User: What surface does this 66-residue minibinder cover on its target, a bacterial VapC family toxin from a type II toxin-antitoxin system?

Target: MRLAADTNVLIRAAVGDDPEQARLAATVLREAELIAVPLPVLCEFVWVLRRAYRMSTDDVALALDRLLSAPIVTYDEQAAEHGLAVLRRGGDFADGVIAYSGRQLGATEFVTFDHQAARLATESGLRARLLDSPSG

Starting binder: QLPMELLKLAIAILKARLNQWMKDGSPEAVKKAADFLKRLEDYLGKDVKGVQEARAAFDKYLREEQ

Co-folded model of the target and the binder:
């Protein structure tokens, strides 16, 4: 079986808060030959662990590393690597994915209201424009 | 049973959540940690090394917080 996992299937299998759904999810994932984890699912998985489970960025980075190390899991390696690099430096995982993915779509400039996001995008080799109000 | 590699993911989350509740330390948090650990032992297996490590850490925490 070659499947694309949605976020809730991954959460139920990995966290186990709903034992019935956890066992259903685990059964499907055990039988899979390949589990595709698209970038929207990765971003939501990180968001759920950060917001719903209030895990620290270090703990979420470790959890994500465990998921992506599974040989049957396939994902956009370059986008995820940029997301992880941003997350480990205290930024938002999704911003790293966005900055990389935008560059792959032909962008030469990443535009944001977030100082940290602009800085981290610049460190990734993309020009960044900070849309911040001048203030005194 | 989860695939072996996804088991590592589940163990990482188990340990992270237990650490959060033990750091909180309130009676409610300790109860949540105990209930969660028991549920995850049933789900993942008591013989799994990472699960055994989580149990040992929690039991040590309880002894030191008497």
């Amino acid at each position: 079986m070659r499947l694309a996992a949605d976020t809730n299937v991954l959460i139920r299998a990995a966290v186990g808060d709903d034992p019935e759904q956890a066992r259903l999810a685990a059964t499907v994932l055990r039988e899979a030959e390949l589990i595709a984890v698209p970038l929207p699912v990765l971003c939501e998985f990180v968001w759920v662990l950060r917001r719903a489970y209030r895990m620290s960025t270090d703990d979420v980075a470790l959890a994500l590393d465990r998921l992506l190390s599974a040989p049957i899991v396939t994902y956009d390696e370059q986008a995820a690597e940029h997301g992880l690099a941003v997350l480990r430096r205290g930024g938002d995982f999704a911003d790293g994915v966005i900055a990389y993915s935008g560059r792959q779509l032909g962008a030469t400039e990443f535009v944001t209201f977030d100082h940290q996001a602009a800085r981290l995008a610049t460190e990734s080799g993309l020009r960044a424009r900070l849309l911040d109000s001048p203030s005194g | 049973q989860l695939p072996m590699e996804l088991l590592k993911l589940a163990i990482a989350i188990l340990k992270a959540r237990l650490n959060q509740w033990m750091k909180d330390g309130s009676p409610e948090a300790v109860k949540k940690a105990a209930d969660f650990l028991k549920r995850l032992e049933d789900y993942l297996g008591k013989d799994v090394k990472g699960v055994q490590e989580a149990r040992a850490a929690f039991d040590k925490y309880l002894r030191e917080e008497q």

Reply: It covers a mostly helical surface, where the target's nonpolar A13, A14, V15, L29, F45 and L67 lie alongside charged D17, R23 and D59. The binder's opening loop and first two helices make the contacts. All structures and binding effects here are computed predictions, not measurements.

User: Binder A10, in helix 1, rests against target A14. Is A10P a gain, a loss or neutral for binding?

Reply: A large predicted loss, with no reliable bound structure. Proline lacks a backbone amide hydrogen and probably disrupts this helix.

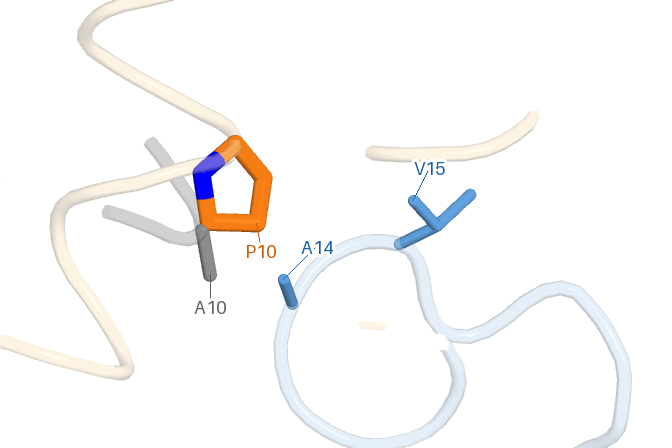
A10P beside target A14 and V15, with the old side chain gray, the new one orange and target residues blue. Each close-up shows one of several predicted models, with close polar atoms joined by dashes; the text follows the consensus of the predictions, so the two can differ.

User: Binder E5, in helix 1, touches target loop residues A70 and P71. Does E5D make a better, worse or equivalent binder?

Reply: A far better one, by prediction, and it becomes the incumbent, the design to beat. Aspartate touches the same residues, so contacts do not explain the gain. A shorter side chain may fit more comfortably.

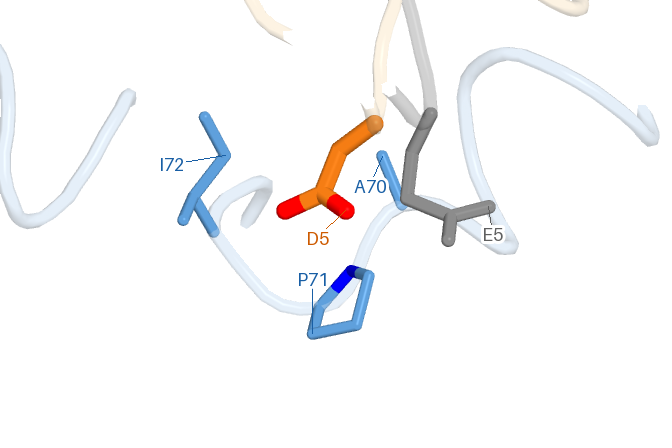
E5D with target A70, P71 and I72.

User: Binder A16, in helix 1, contacts target D59. Classify A16I as affinity-enhancing, affinity-reducing or neutral.

Reply: Affinity-enhancing in the model, and carried forward. Isoleucine keeps target D59 and adds M55, although binder I13 loses target L49. Extra nonpolar contact with the methionine probably helps.

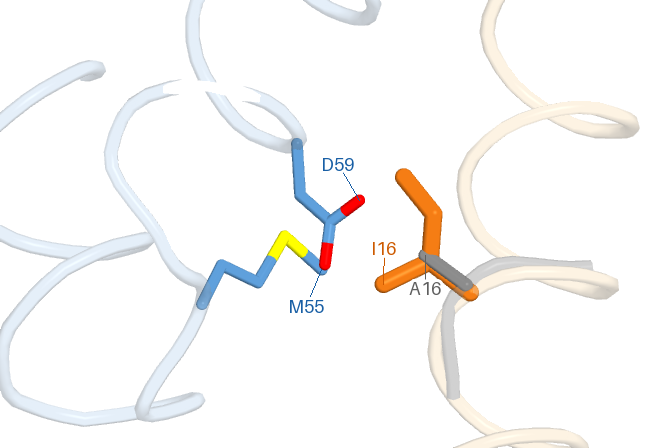
A16I with target M55 and D59.

User: Binder Y43, in helix 2, lies against target A13, G16, A22, R23 and A26, hydrogen-bonding to the A13 and A22 backbones. Label Y43I as gain, loss or neutral.

Reply: A large computed loss. The binder cannot be placed reliably, probably because isoleucine supplies neither the broad ring nor the hydroxyl.

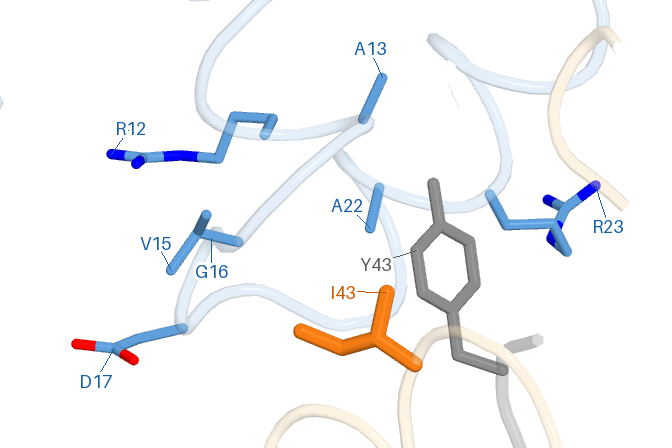
Y43I with target R12, A13, V15, G16, D17, A22 and R23.

User: In the incumbent, binder R39 in helix 2 touches target P19. Evaluate R39I: better, worse or equivalent?

Reply: Predicted equivalent, so arginine stays. Isoleucine only grazes target G16 and P19, while binder F36 settles against target D17, perhaps compensating.

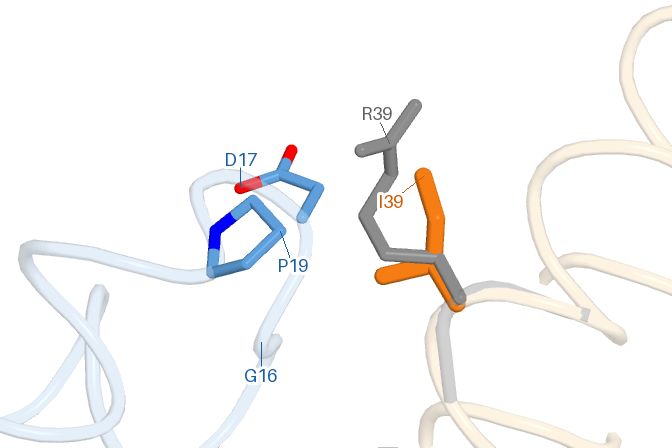
R39I with target G16, D17 and P19.

User: Binder R17, in helix 1, forms a salt bridge with target D17 and contacts target V15 and Y53. Does R17V enhance affinity, reduce it or leave it alone?

Reply: It is predicted to reduce it sharply, leaving no dependable pose. Valine is short and uncharged, so it presumably gives up both the bridge and the packing.

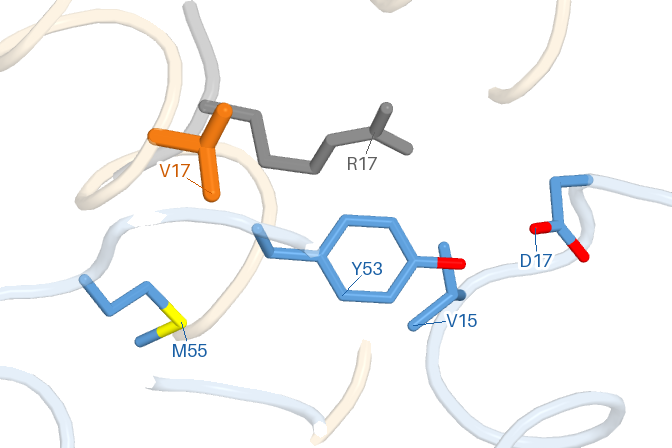
R17V with target V15, D17, Y53 and M55.

User: Binder F36, in helix 2, only brushes target V15 and D17. Is F36Y a gain, a loss or neutral?

Reply: A predicted gain, joining E5D and A16I in the incumbent. Tyrosine hydrogen-bonds to the backbone of target V15, and binder R39 regains the salt bridge to target D17 that it has in the starting design. The added hydroxyl likely anchors a loosely held ring.

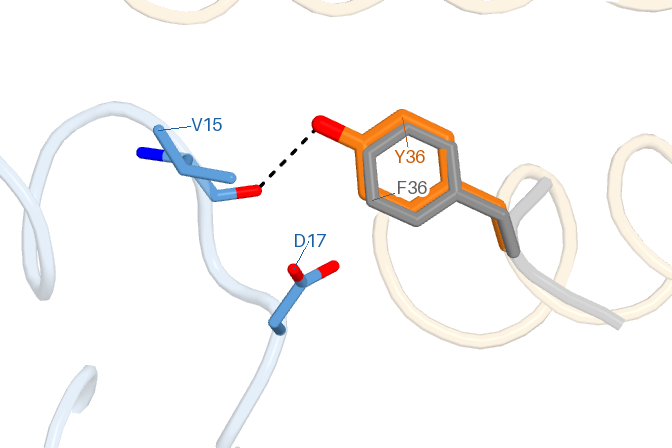
F36Y with target V15 and D17.

User: Binder P3, in the opening loop, sits against target L29 and R30. Is the P3Y variant better, worse or equivalent?

Reply: Worse, as modelled. Tyrosine keeps only target R30. Binder D42 gains a salt bridge to target R23, but binder Y43 loses its hydrogen bond to target A22. Proline's compact, rigid ring may seat the loop better.

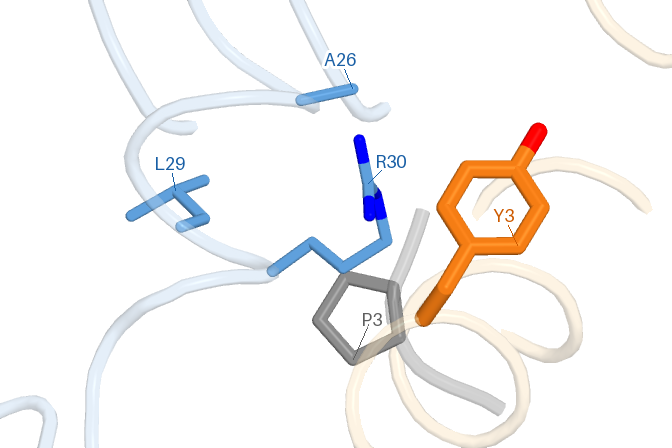
P3Y with target A26, L29 and R30.

User: Binder E65, in helix 3, makes no lasting target contact. Classify the effect of E65N on affinity.

Reply: Neutral by prediction, and not kept. Asparagine also stays off the target. Binder R39 trades its salt bridge with target D17 for simple contact, suggesting that this bridge matters little.

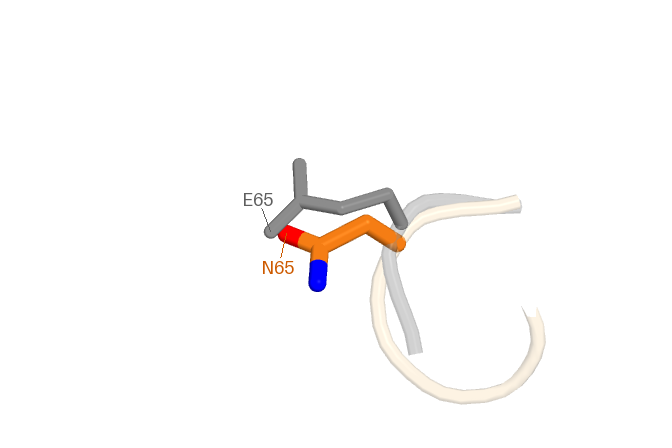
E65N, with no target residue near enough to draw.

User: Binder I13, in helix 1, meets target A14, V15 and M55. Label I13V as gain, loss or neutral.

Reply: Computed as neutral, so isoleucine stays. Valine loses target M55, and binder Y43 loses its bond to target A22. Covering target A14 and V15 with a branched nonpolar group may be enough.

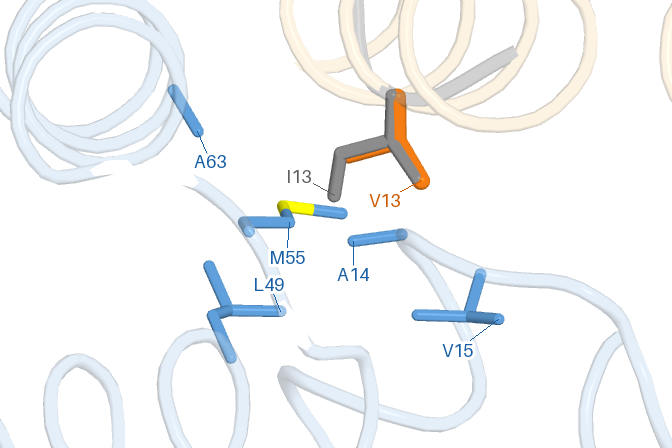
I13V with target A14, V15, L49, M55 and A63.

User: Binder Y43 has two hydrogen bonds to the target backbone and contacts from target A13 to A26. Evaluate Y43L against the incumbent.

Reply: A worse binder in the prediction. Leucine touches only target A22 and R23 and makes neither bond. As with isoleucine, nonpolar bulk alone seems a poor substitute for tyrosine.

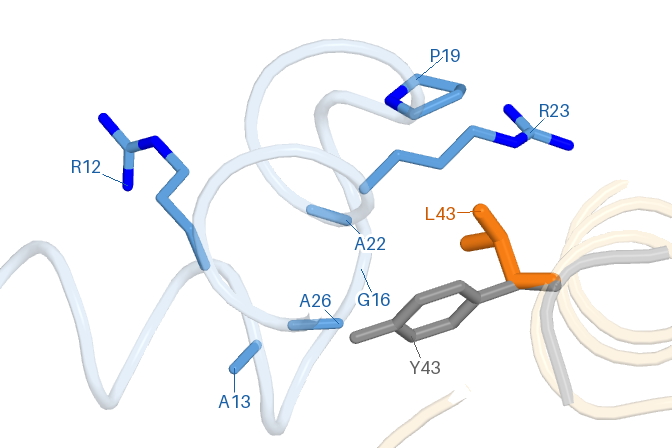
Y43L with target R12, A13, G16, P19, A22, R23 and A26.

User: Binder Q1, at the tip of the opening loop, skims target A26 and R30. Is Q1V affinity-enhancing, affinity-reducing or neutral?

Reply: Expected to be neutral, and not adopted. Valine's backbone hydrogen-bonds to target R30, but a bond at a flexible chain end may be worth little.

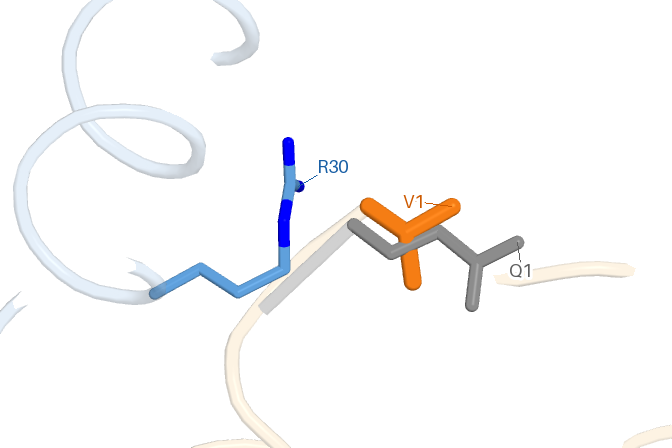
Q1V with target R30.

User: Binder A56, in helix 3, has no consistent contact with the target. Is A56E a gain, a loss or neutral?

Reply: Neutral in the model, so the incumbent stands. Glutamate finds no stable partner on the target either, which probably explains it.

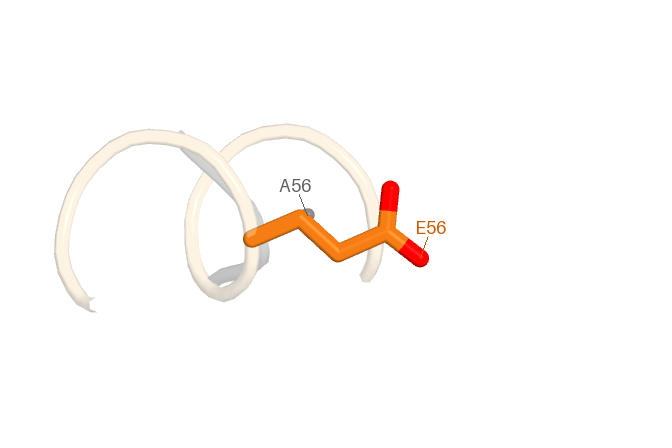
A56E, with no target residue within drawing range.

User: With Y36 now present, binder R17 still bridges to target D17 and touches target V15 and Y53. Is R17V better, worse or equivalent in this setting?

Reply: Far worse, by prediction. Valine scarcely reaches target M55. Binder Y36 picks up contact with target D17, but binder R39 loses its bridge there, and binder Y43 its bond to target A22. Removing the arginine appears to loosen neighbouring contacts too.

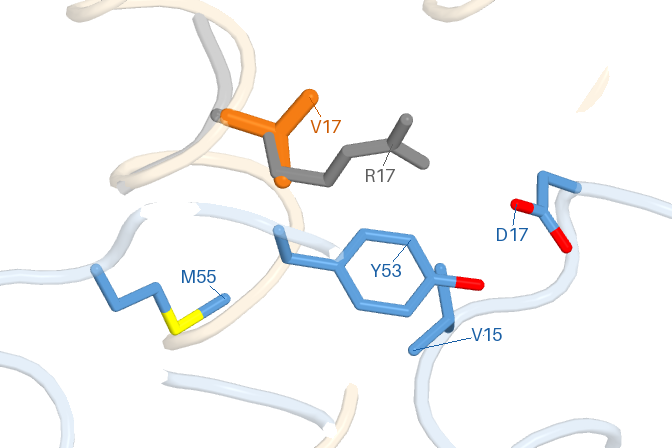
R17V beside target V15, D17, Y53 and M55.

User: Binder L18 is in helix 1 but does not steadily touch the target. How would you classify L18I for affinity?

Reply: Predicted neutral, and leucine stays. Isoleucine also makes no steady contact, so this conservative mutation likely leaves the binding face undisturbed.

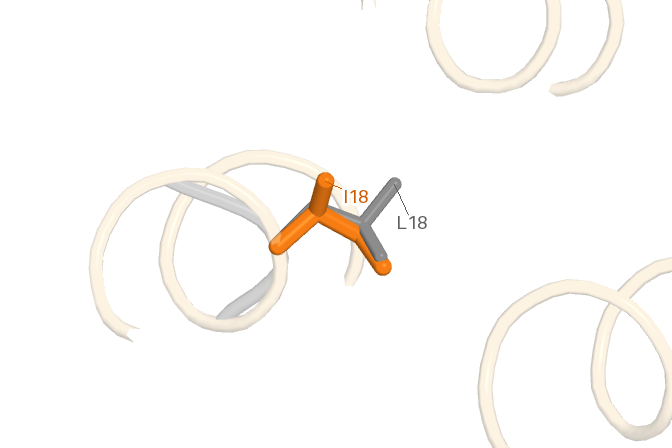
L18I, with no target residue close enough to show.

User: Binder D5 lies against target A70 and P71. Label D5V as gain, loss or neutral.

Reply: Neutral as computed, so aspartate remains. Valine instead meets target L29, R30 and I72, while binder P3 loses target R30 and binder R17 loses target V15. The new and lost contacts may cancel.

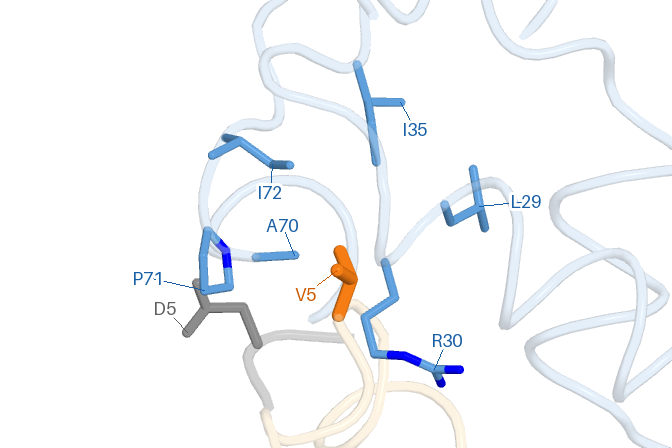
D5V, with the old binder laid onto the new pose, beside target L29, R30, I35, A70, P71 and I72.

User: From that same contact with target A70 and P71, evaluate D5S: better, worse or equivalent?

Reply: Equivalent in the model, and not kept. Serine touches only target A70. Since serine and valine both match aspartate, the E5D gain probably reflects removing the longer glutamate rather than any need for charge.

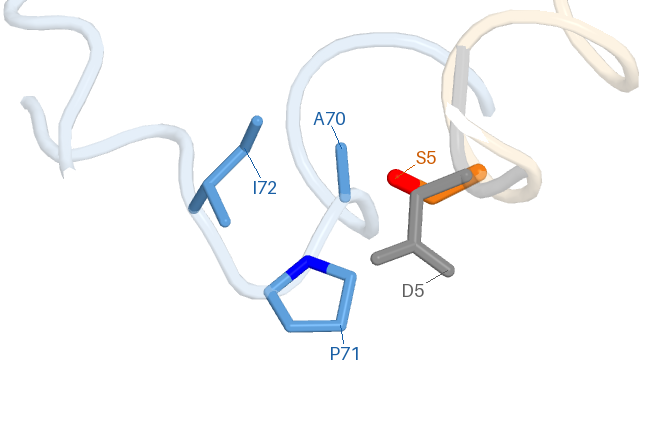
D5S with target A70, P71 and I72.

User: Binder R17 pairs with target D17 and leans on target V15 and Y53. Classify R17P as affinity-enhancing, affinity-reducing or neutral.

Reply: Strongly affinity-reducing by prediction, with no trustworthy bound arrangement. Proline removes the charge and probably distorts helix 1 as well, though valine's result suggests that losing arginine is damaging enough.

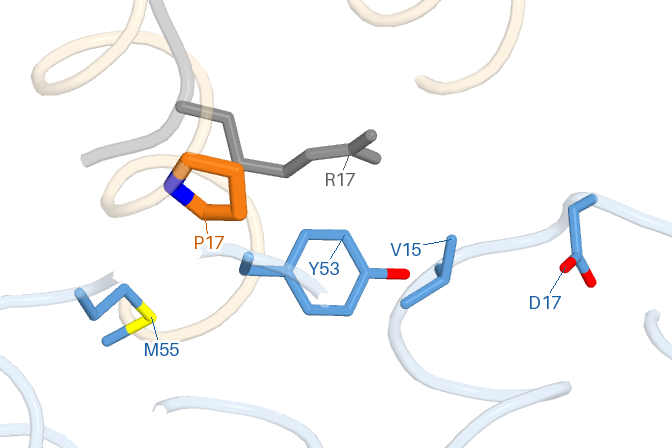
R17P with target V15, D17, Y53 and M55.

User: Which variant ranks best overall?

Reply: The one carrying E5D, A16I and F36Y. It is predicted to bind far better than the start, with a confidently modelled interface.

Its sequence: QLPMDLLKLAIAILKIRLNQWMKDGSPEAVKKAADYLKRLEDYLGKDVKGVQEARAAFDKYLREEQ

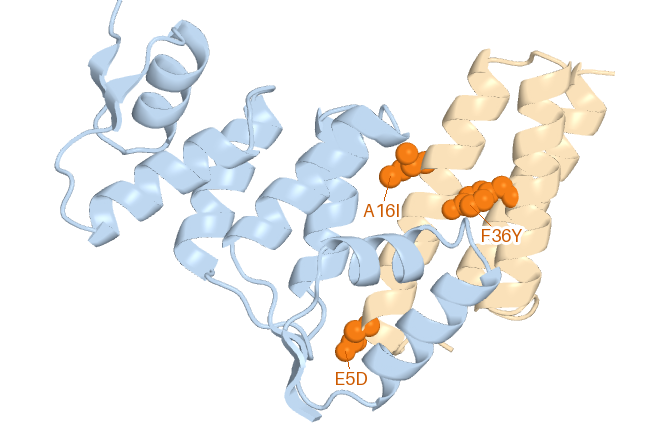
The whole final complex, with the target pale blue, the binder pale orange and the side chains that differ from the start as orange spheres.

User: What does this target want from a binder?

Reply: The predictions favor an unbroken helix 1 with a nonpolar face. Binder L6, L9, A10, A12 and I13 supply that face, with valine tolerated at 13, and isoleucine outperforms alanine at 16, where it reaches target M55. Binder position 5 does well with a side chain shorter than glutamate, charged or not.

They also favor specific polar anchors: a long, positive arginine at binder 17 for target D17, tyrosine at binder 43 for the backbone of target A13 and A22, and tyrosine at binder 36 for the backbone of target V15. Binder Q20 bonds to the backbone of target Y53 and R54, though no variant tests it.

On the binder, the predictions argue against proline at 10 or 17, valine at 17, aliphatic replacements for Y43 and tyrosine in place of P3. The mutations tried at 1, 18, 39, 56 and 65 make little predicted difference.